# A nanobody against a Microvirga response regulator

## The starting design

The starting design was a 113-residue nanobody set against a helix and the neighboring strands and loops of its target, a Microvirga response regulator containing a CheY-like receiver domain and an HTH DNA-binding domain. The target sequence used may cover only one domain. All structures and outcomes here were computed, and none came from an assay.

Target: MHRVALHIDDASLLDRIATILADETGIDVLHPVNPDLVITDHLPFSGTAPTILLGDEVNGIEMLKAGASGVLSRHIAAPDLLLALDIVKRGFAILPRSGIGSGQTPSRDDLLTARELDVLKLLAEGASNKLIARRLGISFHTAKFHVASIAAKLDATGRTDAVAQAVRLGLILL

Starting nanobody: DVQLQASGGGSVQAGGSLRLSCVASQNIERFLLTGWYRQVPGSQRERVALIVYGRASYAGSVEGRFTISRDNAKNSIYLQMNNLKPEDSAVYYCRAARGGSYWGQGTQVTVSS

This is the structural model for those sequences.
């Protein structure tokens, strides 16, 4: 019996993942005190247990460096999710090939990804997560994820502080 | 082992209401997922309404018309169905799941024009 915690804020995603896992006899899914594995849709990662992030259009290598054990699509099919759980339980990490990235040359831009810089510019203009999503052609959930990632990378307490830190570091101009 | 007994189906005219009940033989609080599915002959079962982590969710086709609830003291799960349409006609099955699924035997709902 493996204890899996679902730290998923999106209700539709929570329902889908819970439905997939509810049929598995070797998996126990309730708010366990000491989980063997965590599935989440947001940052920051909340514990010491191996963590799978469900996220799209995110840099998988960066998420592994931040402590994830896997990054999977929010639309992952049930068999693939169950396989990924098995892999992560065995102490491996998992990414789709698309999550490995291009291997760009190190620069000042390596603090934030190109997409994160796009999001940061819109944050500095006062854009909401919904407006960011619309302007960049990404889902609301992906926009929210990038805002949280920017704040974590800049050691910021929220979106206003993230903009202030970005200006201090010379990443953007007000 | 958990037994689920579904009831409350019947025939009703369009616009009418029905309330389905599902009684569990054991404490339903222990289940991650409880709820209702429906099936028309020749089709797959489809989700109607679920309670997961104490939160209700609904298929788009029934949202605003159906309400799922749970009474832990009676080990019962209910589906209040209002403003019924002919396309709601189906066999309704209750489900309780945690590390496997238990299904009720089904109760027929027939909505006439």
């Amino acid at each position: 019996m493996h204890r899996v915690a679902l730290h998923i804020d999106d209700a539709s995603l929570l329902d889908r993942i819970a439905t997939i896992l509810a049929d598995e006899t070797g998996i126990d899914v309730l708010h366990p005190v000491n989980p063997d594995l965590v599935i989440t849709d947001h940052l920051p990662f909340s514990g010491t247990a191996p963590t799978i992030l469900l996220g799209d259009e995110v840099n998988g290598i960066e998420m592994l460096k931040a402590g994830a054990s896997g990054v999977l699509s929010r639309h992952i099919a049930a068999p693939d999710l169950l396989l990924a759980l098995d892999i992560v339980k065995r102490g491996f990490a998992i990414l789709p090939r698309s999550g490995i990235g291009s291997g760009q040359t190190p620069s000042r831009d390596d603090l934030l990804t190109a997409r994160e810089l796009d999001v940061l510019k819109l944050l500095a203009e006062g854009a909401s997560n919904k407006l960011i999503a619309r302007r960049l052609g990404i889902s609301f959930h992906t926009a929210k994820f990038h805002v949280a990632s920017i704040a974590a990378k800049l050691d910021a307490t929220g979106r206003t502080d993230a903009v202030a830190q970005a200006v201090r570091l010379g990443l953007i101009l007000l | 082992d958990v037994q689920l007994q579904a009831s409350g189906g019947g025939s009703v005219q369009a616009g009418g209401s029905l309330r389905l009940s599902c009684v569990a033989s054991q404490n339903i609080e222990r289940f991650l997922l409880t709820g209702w599915y429906r099936q028309v002959p020749g089709s797959q079962r489809e989700r109607v309404a679920l309670i997961v982590y104490g939160r209700a969710s609904y298929a788009g086709s029934v949202e605003g018309r159906f309400t799922i609830s749970r009474d832990n003291a009676k080990n019962s799960i209910y589906l209040q169905m209002n403003n019924l349409k002919p396309e709601d006609s189906a066999v309704y099955y209750c489900r309780a799941a945690r590390g496997g699924s238990y299904w009720g035997q089904g109760t027929q709902v027939t909505v006439s024009s």

Numbering ran sequentially along each chain, without an antibody scheme. The binder's CDR1 rested on target Ala18, Thr19, Ala22 and Val29. CDR2 met the same helix at Asp15 and Ala18, and reached target Leu6, Ala11 and Val29 through His31. CDR3 hydrogen-bonded to the backbone of target Ala22 and formed salt bridges with target Asp23 and Asp28.

## CDR1 and CDR3 around the helix

The first candidate put asparagine in place of Leu32 in CDR1. Swapped into the starting design, it impaired predicted binding. Leucine had rested against target Ala18, Ala22 and Val29, whereas the variant could not be placed reliably. A polar amide probably suited this nonpolar patch poorly.

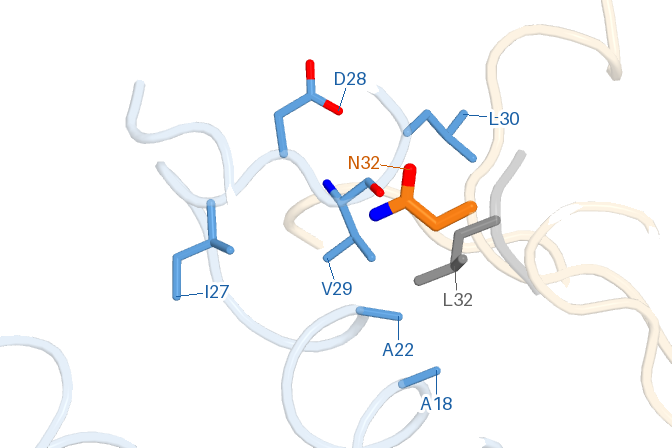
Asparagine in place of binder Leu32 near target Ala18, Ala22 and Val29, with the old side chain gray, the new one orange and target residues blue. The close-ups each come from a single predicted structure, whose polar contacts are dashed; only those that persist from model to model count as bonds in the text.

Arginine in place of Gly99 in CDR3 was strongly favorable for predicted binding. The backbone hydrogen bond to target Ala22 persisted, while the new side chain lay against target Met1, Thr25 and Asp28, and a hydrogen bond formed to the Thr25 backbone. Its reach and positive charge plausibly suited this acidic stretch. This candidate became the running best.

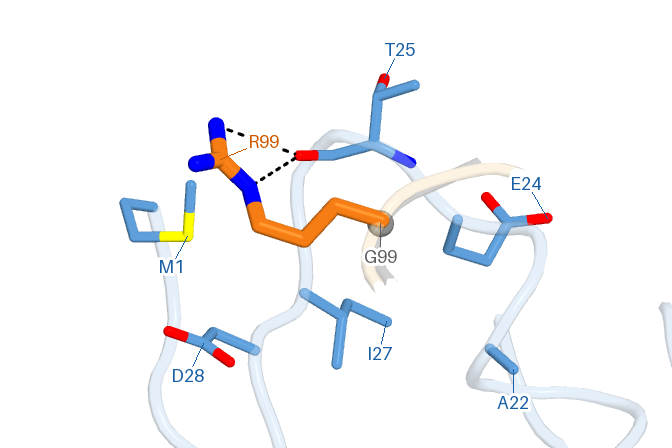
Arginine in place of binder Gly99, with target Met1, Ala22, Thr25 and Asp28.

Relative to the running best, arginine in place of Gly100 reduced modelled binding. Both residues made a backbone hydrogen bond with target Ala22, but arginine found no further partner. It may have added bulk and restricted the loop with nothing in return.

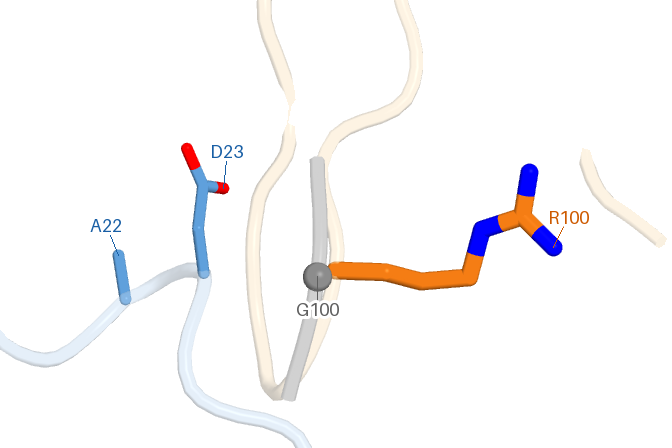
Arginine in place of binder Gly100, beside target Ala22 and Asp23.

## CDR2 and CDR3 along the helix and its flanks

Swapped into the running best, arginine in place of Ser57 in CDR2 weakened predicted binding. Serine's hydrogen bond to target Asp15 gave way to packing against target Ala11. Despite its complementary charge, arginine seemed too long to engage the aspartate from here.

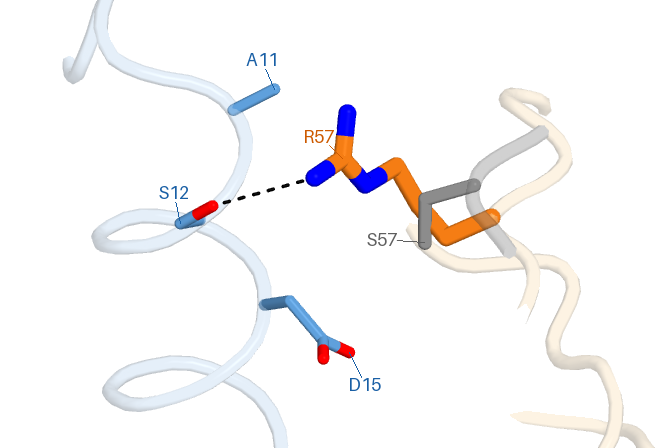
Arginine in place of binder Ser57, near target Ala11, Ser12 and Asp15.

Histidine in place of Arg99 was unfavorable for computed binding. It still touched target Met1 and Asp28 and gained a hydrogen bond to Asp28, but lost the Thr25 contacts and the backbone bond to Ala22. The shorter side chain apparently could not span the same surface.

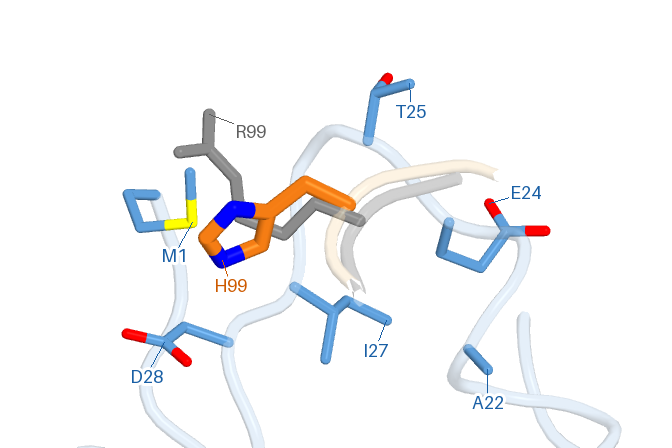
Histidine in place of binder Arg99, with target Met1, Ala22, Thr25 and Asp28.

The candidate with serine in place of Gly100 sharply reduced predicted binding relative to the running best. Glycine had bonded to the backbone of target Ala22, and with serine no dependable arrangement emerged. Together with the arginine result, this suggested a need for glycine's backbone freedom, though the contacts did not explain why the smaller replacement fared worse.

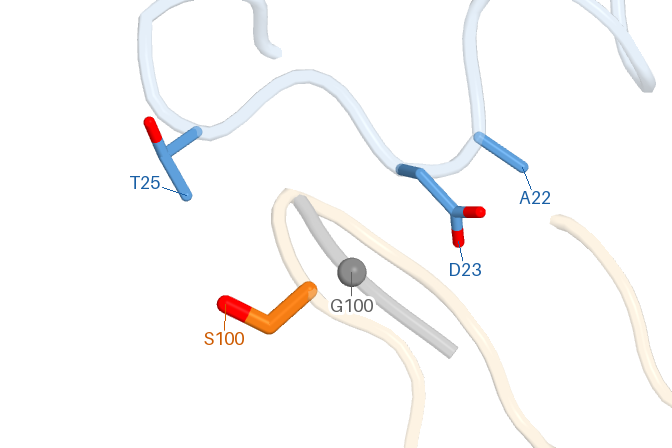
Serine in place of binder Gly100, near target Ala22, Asp23 and Thr25.

Introduced into the running best, arginine in place of Leu50 in CDR2 left predicted binding about the same. Leucine had only grazed target Thr19. Arginine packed against it, hydrogen-bonded to it and formed a salt bridge with target Asp15. The cost of stripping water from these groups may have offset the new bonds, and Leu50 stayed.

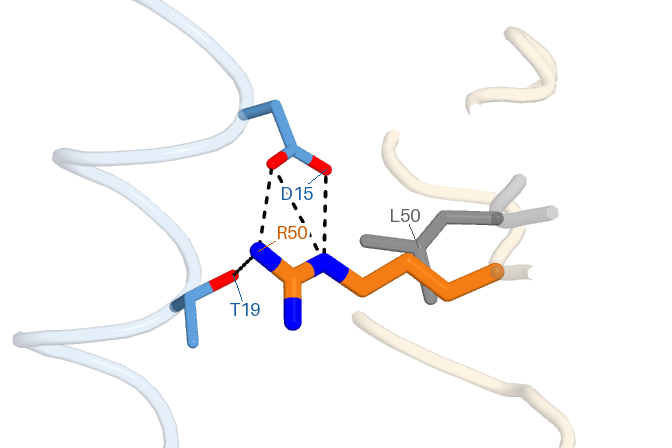
Arginine in place of binder Leu50, with target Asp15 and Thr19.

Leucine in place of Arg55 in CDR2 was unfavorable for modelled binding. Arginine had lain against target Ala11, while leucine merely brushed target Leu14. The position may have preferred a longer, more polar side chain.

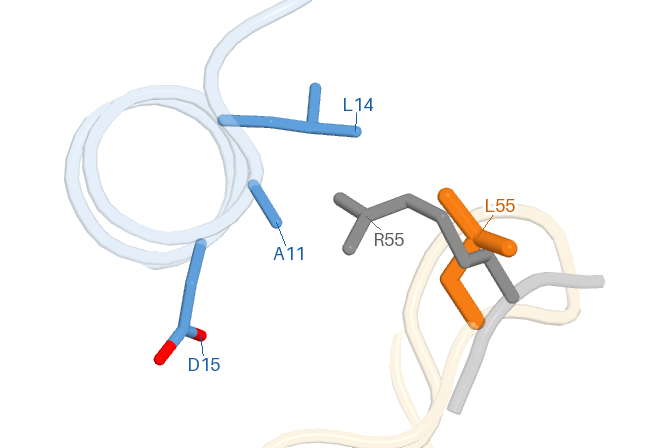
Leucine in place of binder Arg55, near target Ala11, Leu14 and Asp15.

Compared with the running best, proline in place of Arg99 greatly reduced predicted binding. Arginine's hold on target Met1, Ala22, Thr25 and Asp28 gave way to an uncertain placement. Proline lacks both arginine's reach and a backbone NH, and its ring may also have distorted CDR3.

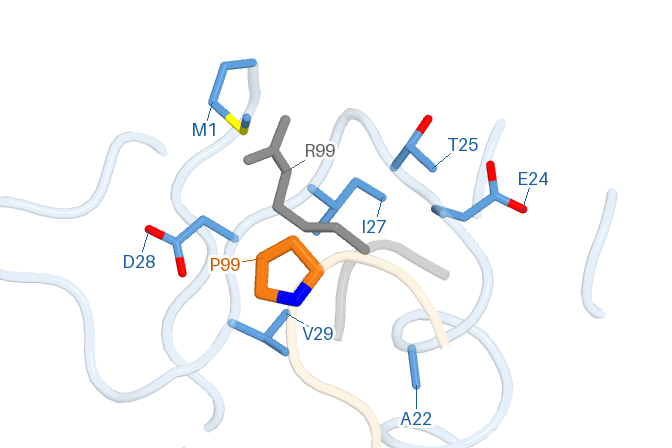
Proline in place of binder Arg99, with target Met1, Ala22, Thr25 and Asp28.

Swapped into the running best, serine in place of Ala97 in CDR3 did not appreciably alter computed binding. Alanine by then made only glancing contact with target Ala22, and serine sat more snugly against it. Either small residue seemed acceptable, and alanine was retained.

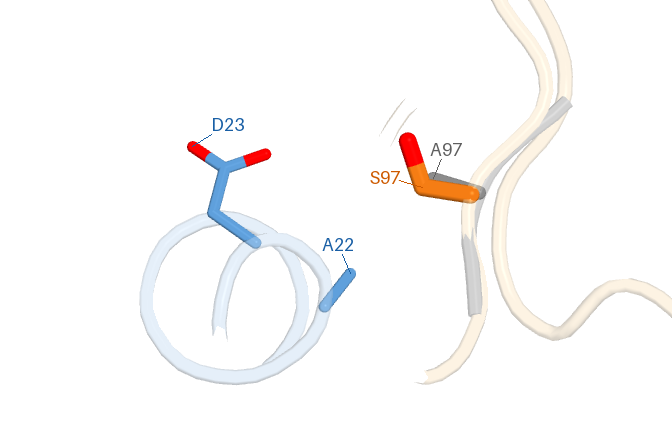
Serine in place of binder Ala97, beside target Ala22 and Asp23.

Isoleucine in place of Arg55 was unfavorable for predicted binding. The packing against target Ala11 disappeared, and no lasting contact replaced it. As with leucine, a branched hydrocarbon appeared ill suited to this spot beside a target loop.

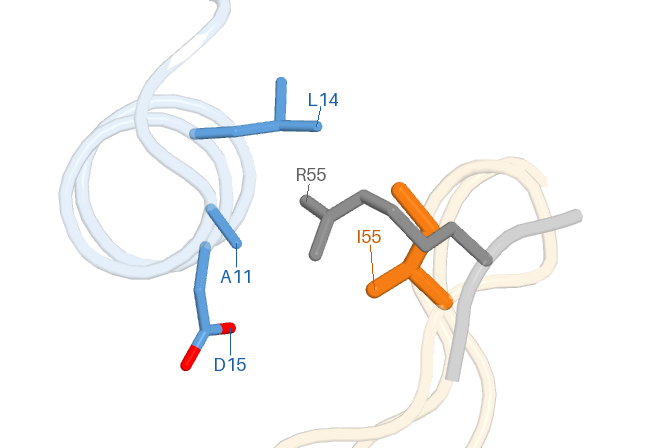
Isoleucine in place of binder Arg55, near target Ala11, Leu14 and Asp15.

The candidate with tyrosine in place of Arg99 lowered modelled binding far below that of the running best. Arginine had fitted against target Met1, Thr25 and Asp28, but the variant had no trustworthy placement. Size alone seemed insufficient here, which pointed to arginine's flexibility or charge.

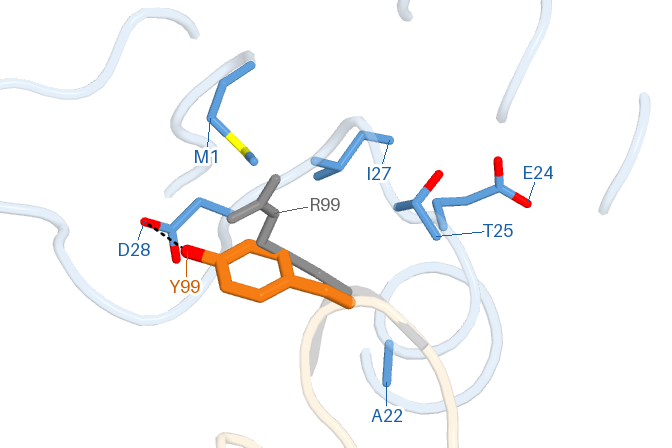
Tyrosine in place of binder Arg99, with target Met1, Thr25 and Asp28.

Placed in the running best, glycine in place of Arg98 in CDR3 severely impaired predicted binding. It removed the side chain that formed a salt bridge with target Asp28 and leaned on target Leu30, and the complex could no longer be modelled with confidence. Lost charge pairing and a looser loop could both have contributed.

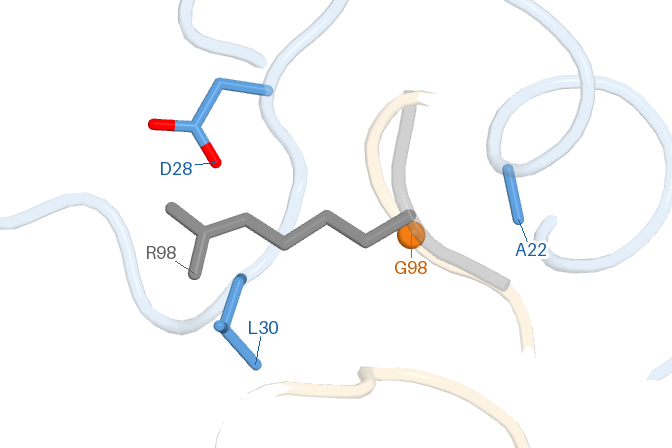
Glycine in place of binder Arg98, near target Asp28 and Leu30.

## The surface around target Val29 and Leu6

Phenylalanine in place of Leu32 was favorable for predicted binding. The ring kept the contacts with target Ala18, Ala22 and Val29 and extended to target Leu30, which binder Tyr53 stopped touching. A larger hydrophobic group probably covered the patch better, consistent with asparagine's poor showing. The running best now carried Phe32 and Arg99.

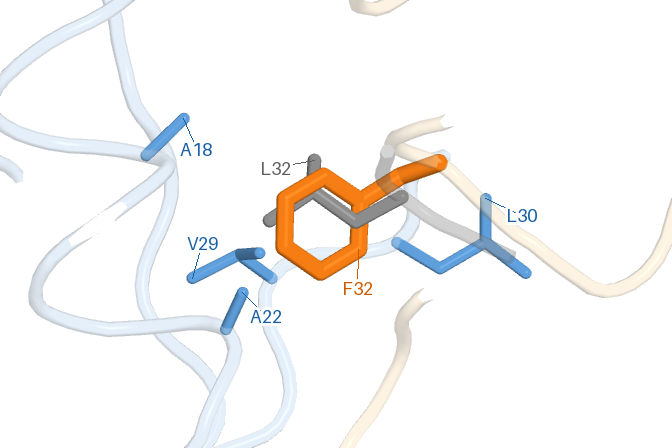
Phenylalanine in place of binder Leu32, with target Ala18, Ala22, Val29 and Leu30.

Relative to that running best, glutamine in place of Tyr53 in CDR2 improved computed binding. Tyrosine had touched target Leu6, Leu14, Val29 and His31 and hydrogen-bonded to the Val29 backbone. Glutamine stayed against Leu14 and bonded to the Leu6 backbone instead.

Nearby, binder Val52 gained packing against target Ala18, and binder Arg55 gained hydrogen bonds to the backbone of target Ile8 and Asp9, while binder Arg98 left target Leu30. The slimmer residue may have let CDR2 settle more comfortably. Gln53 was carried forward.

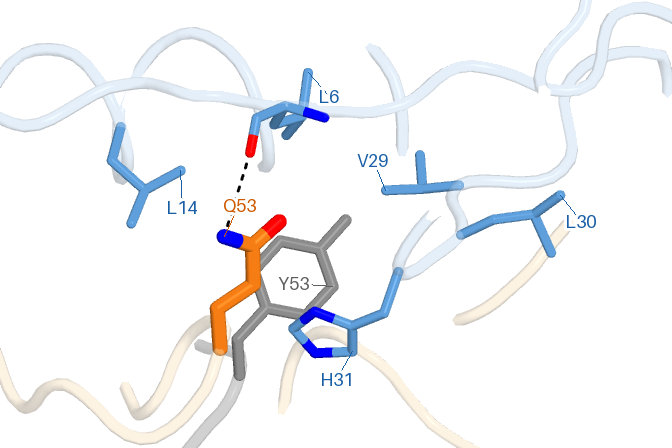
Glutamine in place of binder Tyr53, with target Leu6, Leu14, Val29 and His31.

Swapped into the running best, arginine in place of Gln53 greatly impaired predicted binding. Its own contacts with target Leu6 and Leu14 matched glutamine's, so they did not explain the drop. Binder Arg98 regained target Leu30, but binder Arg55 lost its bond to target Ile8, and binder Ser57 lost its packing against target Asp15. Extra length and charge may have unsettled CDR2.

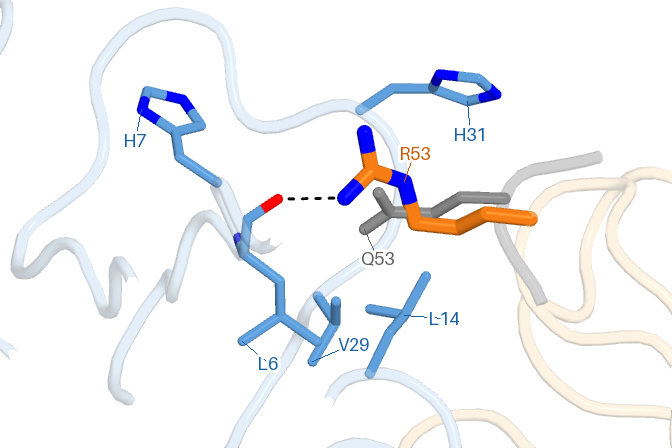
Arginine in place of binder Gln53, near target Leu6, His7 and Leu14.

## The target loops at Thr25 and Asp9

Glycine in place of Arg99, a return to the starting residue, was unfavorable for predicted binding. It recovered the backbone bond to target Ala22, which arginine no longer made in this design, but gave up target Met1, Thr25 and Asp28. Arginine's contacts appeared to be worth more than that bond.

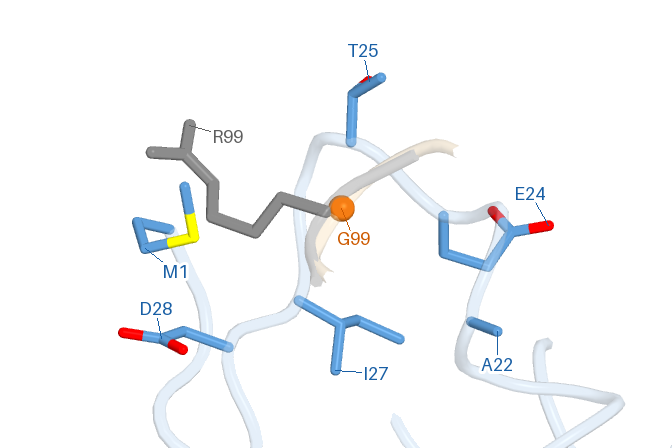
Glycine in place of binder Arg99, with target Met1, Ala22, Thr25 and Asp28.

Relative to the running best, glutamine in place of Arg55 did essentially nothing to modelled binding. Arginine's bonds to the backbone of target Ile8 and Asp9, and its packing against Asp9, were exchanged for packing against target Ala11 and Leu14. Those bonds therefore seemed replaceable, given another flexible polar side chain. Arg55 was kept.

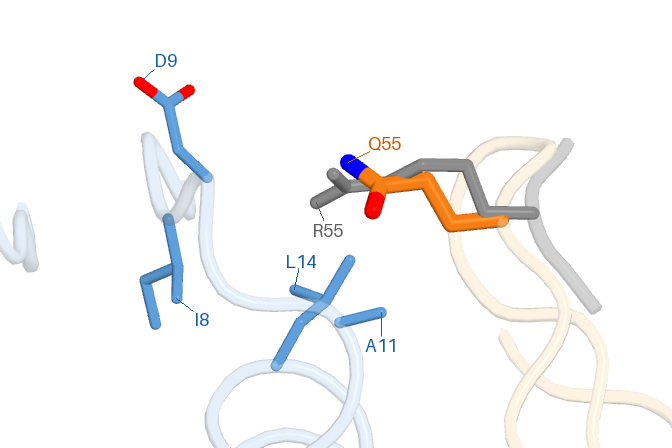
Glutamine in place of binder Arg55, with target Ile8, Asp9, Ala11 and Leu14.

## The whole interface

The best design overall had phenylalanine in place of Leu32, glutamine in place of Tyr53 and arginine in place of Gly99. Its predicted binding was far better than the starting design's, and its interface was modelled with confidence.

Final nanobody: DVQLQASGGGSVQAGGSLRLSCVASQNIERFFLTGWYRQVPGSQRERVALIVQGRASYAGSVEGRFTISRDNAKNSIYLQMNNLKPEDSAVYYCRAARRGSYWGQGTQVTVSS

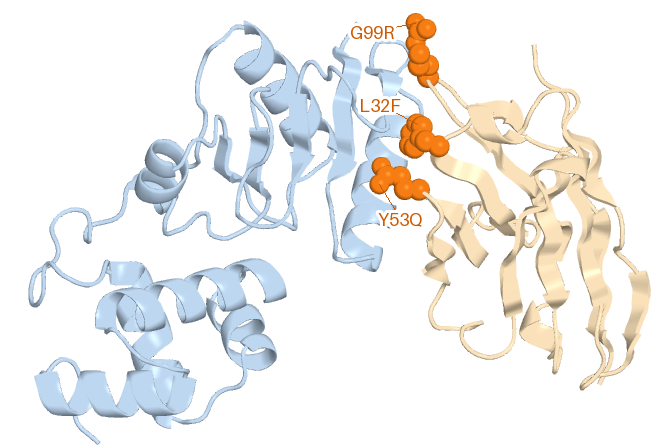
The final complex, with the target pale blue, the binder pale orange and the substituted side chains Phe32, Gln53 and Arg99 as orange spheres.

The predictions favored a hydrophobic center flanked by polar contacts. Binder position 32 did best with a large nonpolar side chain over target Ala18, Ala22 and Val29. In CDR3, the preference was for Arg98 paired with target Asp28, Arg99 reaching target Met1, Thr25 and Asp28, and Gly100 against the backbone of target Ala22. In CDR2, it was for glutamine at 53 bonding to the backbone of target Leu6, arginine or glutamine at 55, and the short, polar Ser57 at target Asp15. In the final model, binder Arg95 and Ser101 also engaged target Asp23, and framework Arg47 paired with target Asp15, though none of these was varied.

The predictions argued against asparagine at binder position 32, arginine at 53 or 57, branched hydrocarbons at 55, glycine at 98, glycine or the rings tried at 99, and serine or arginine at 100. Added contacts at 50 and 97 brought no clear computed gain, so a busier interface was not in itself a better one.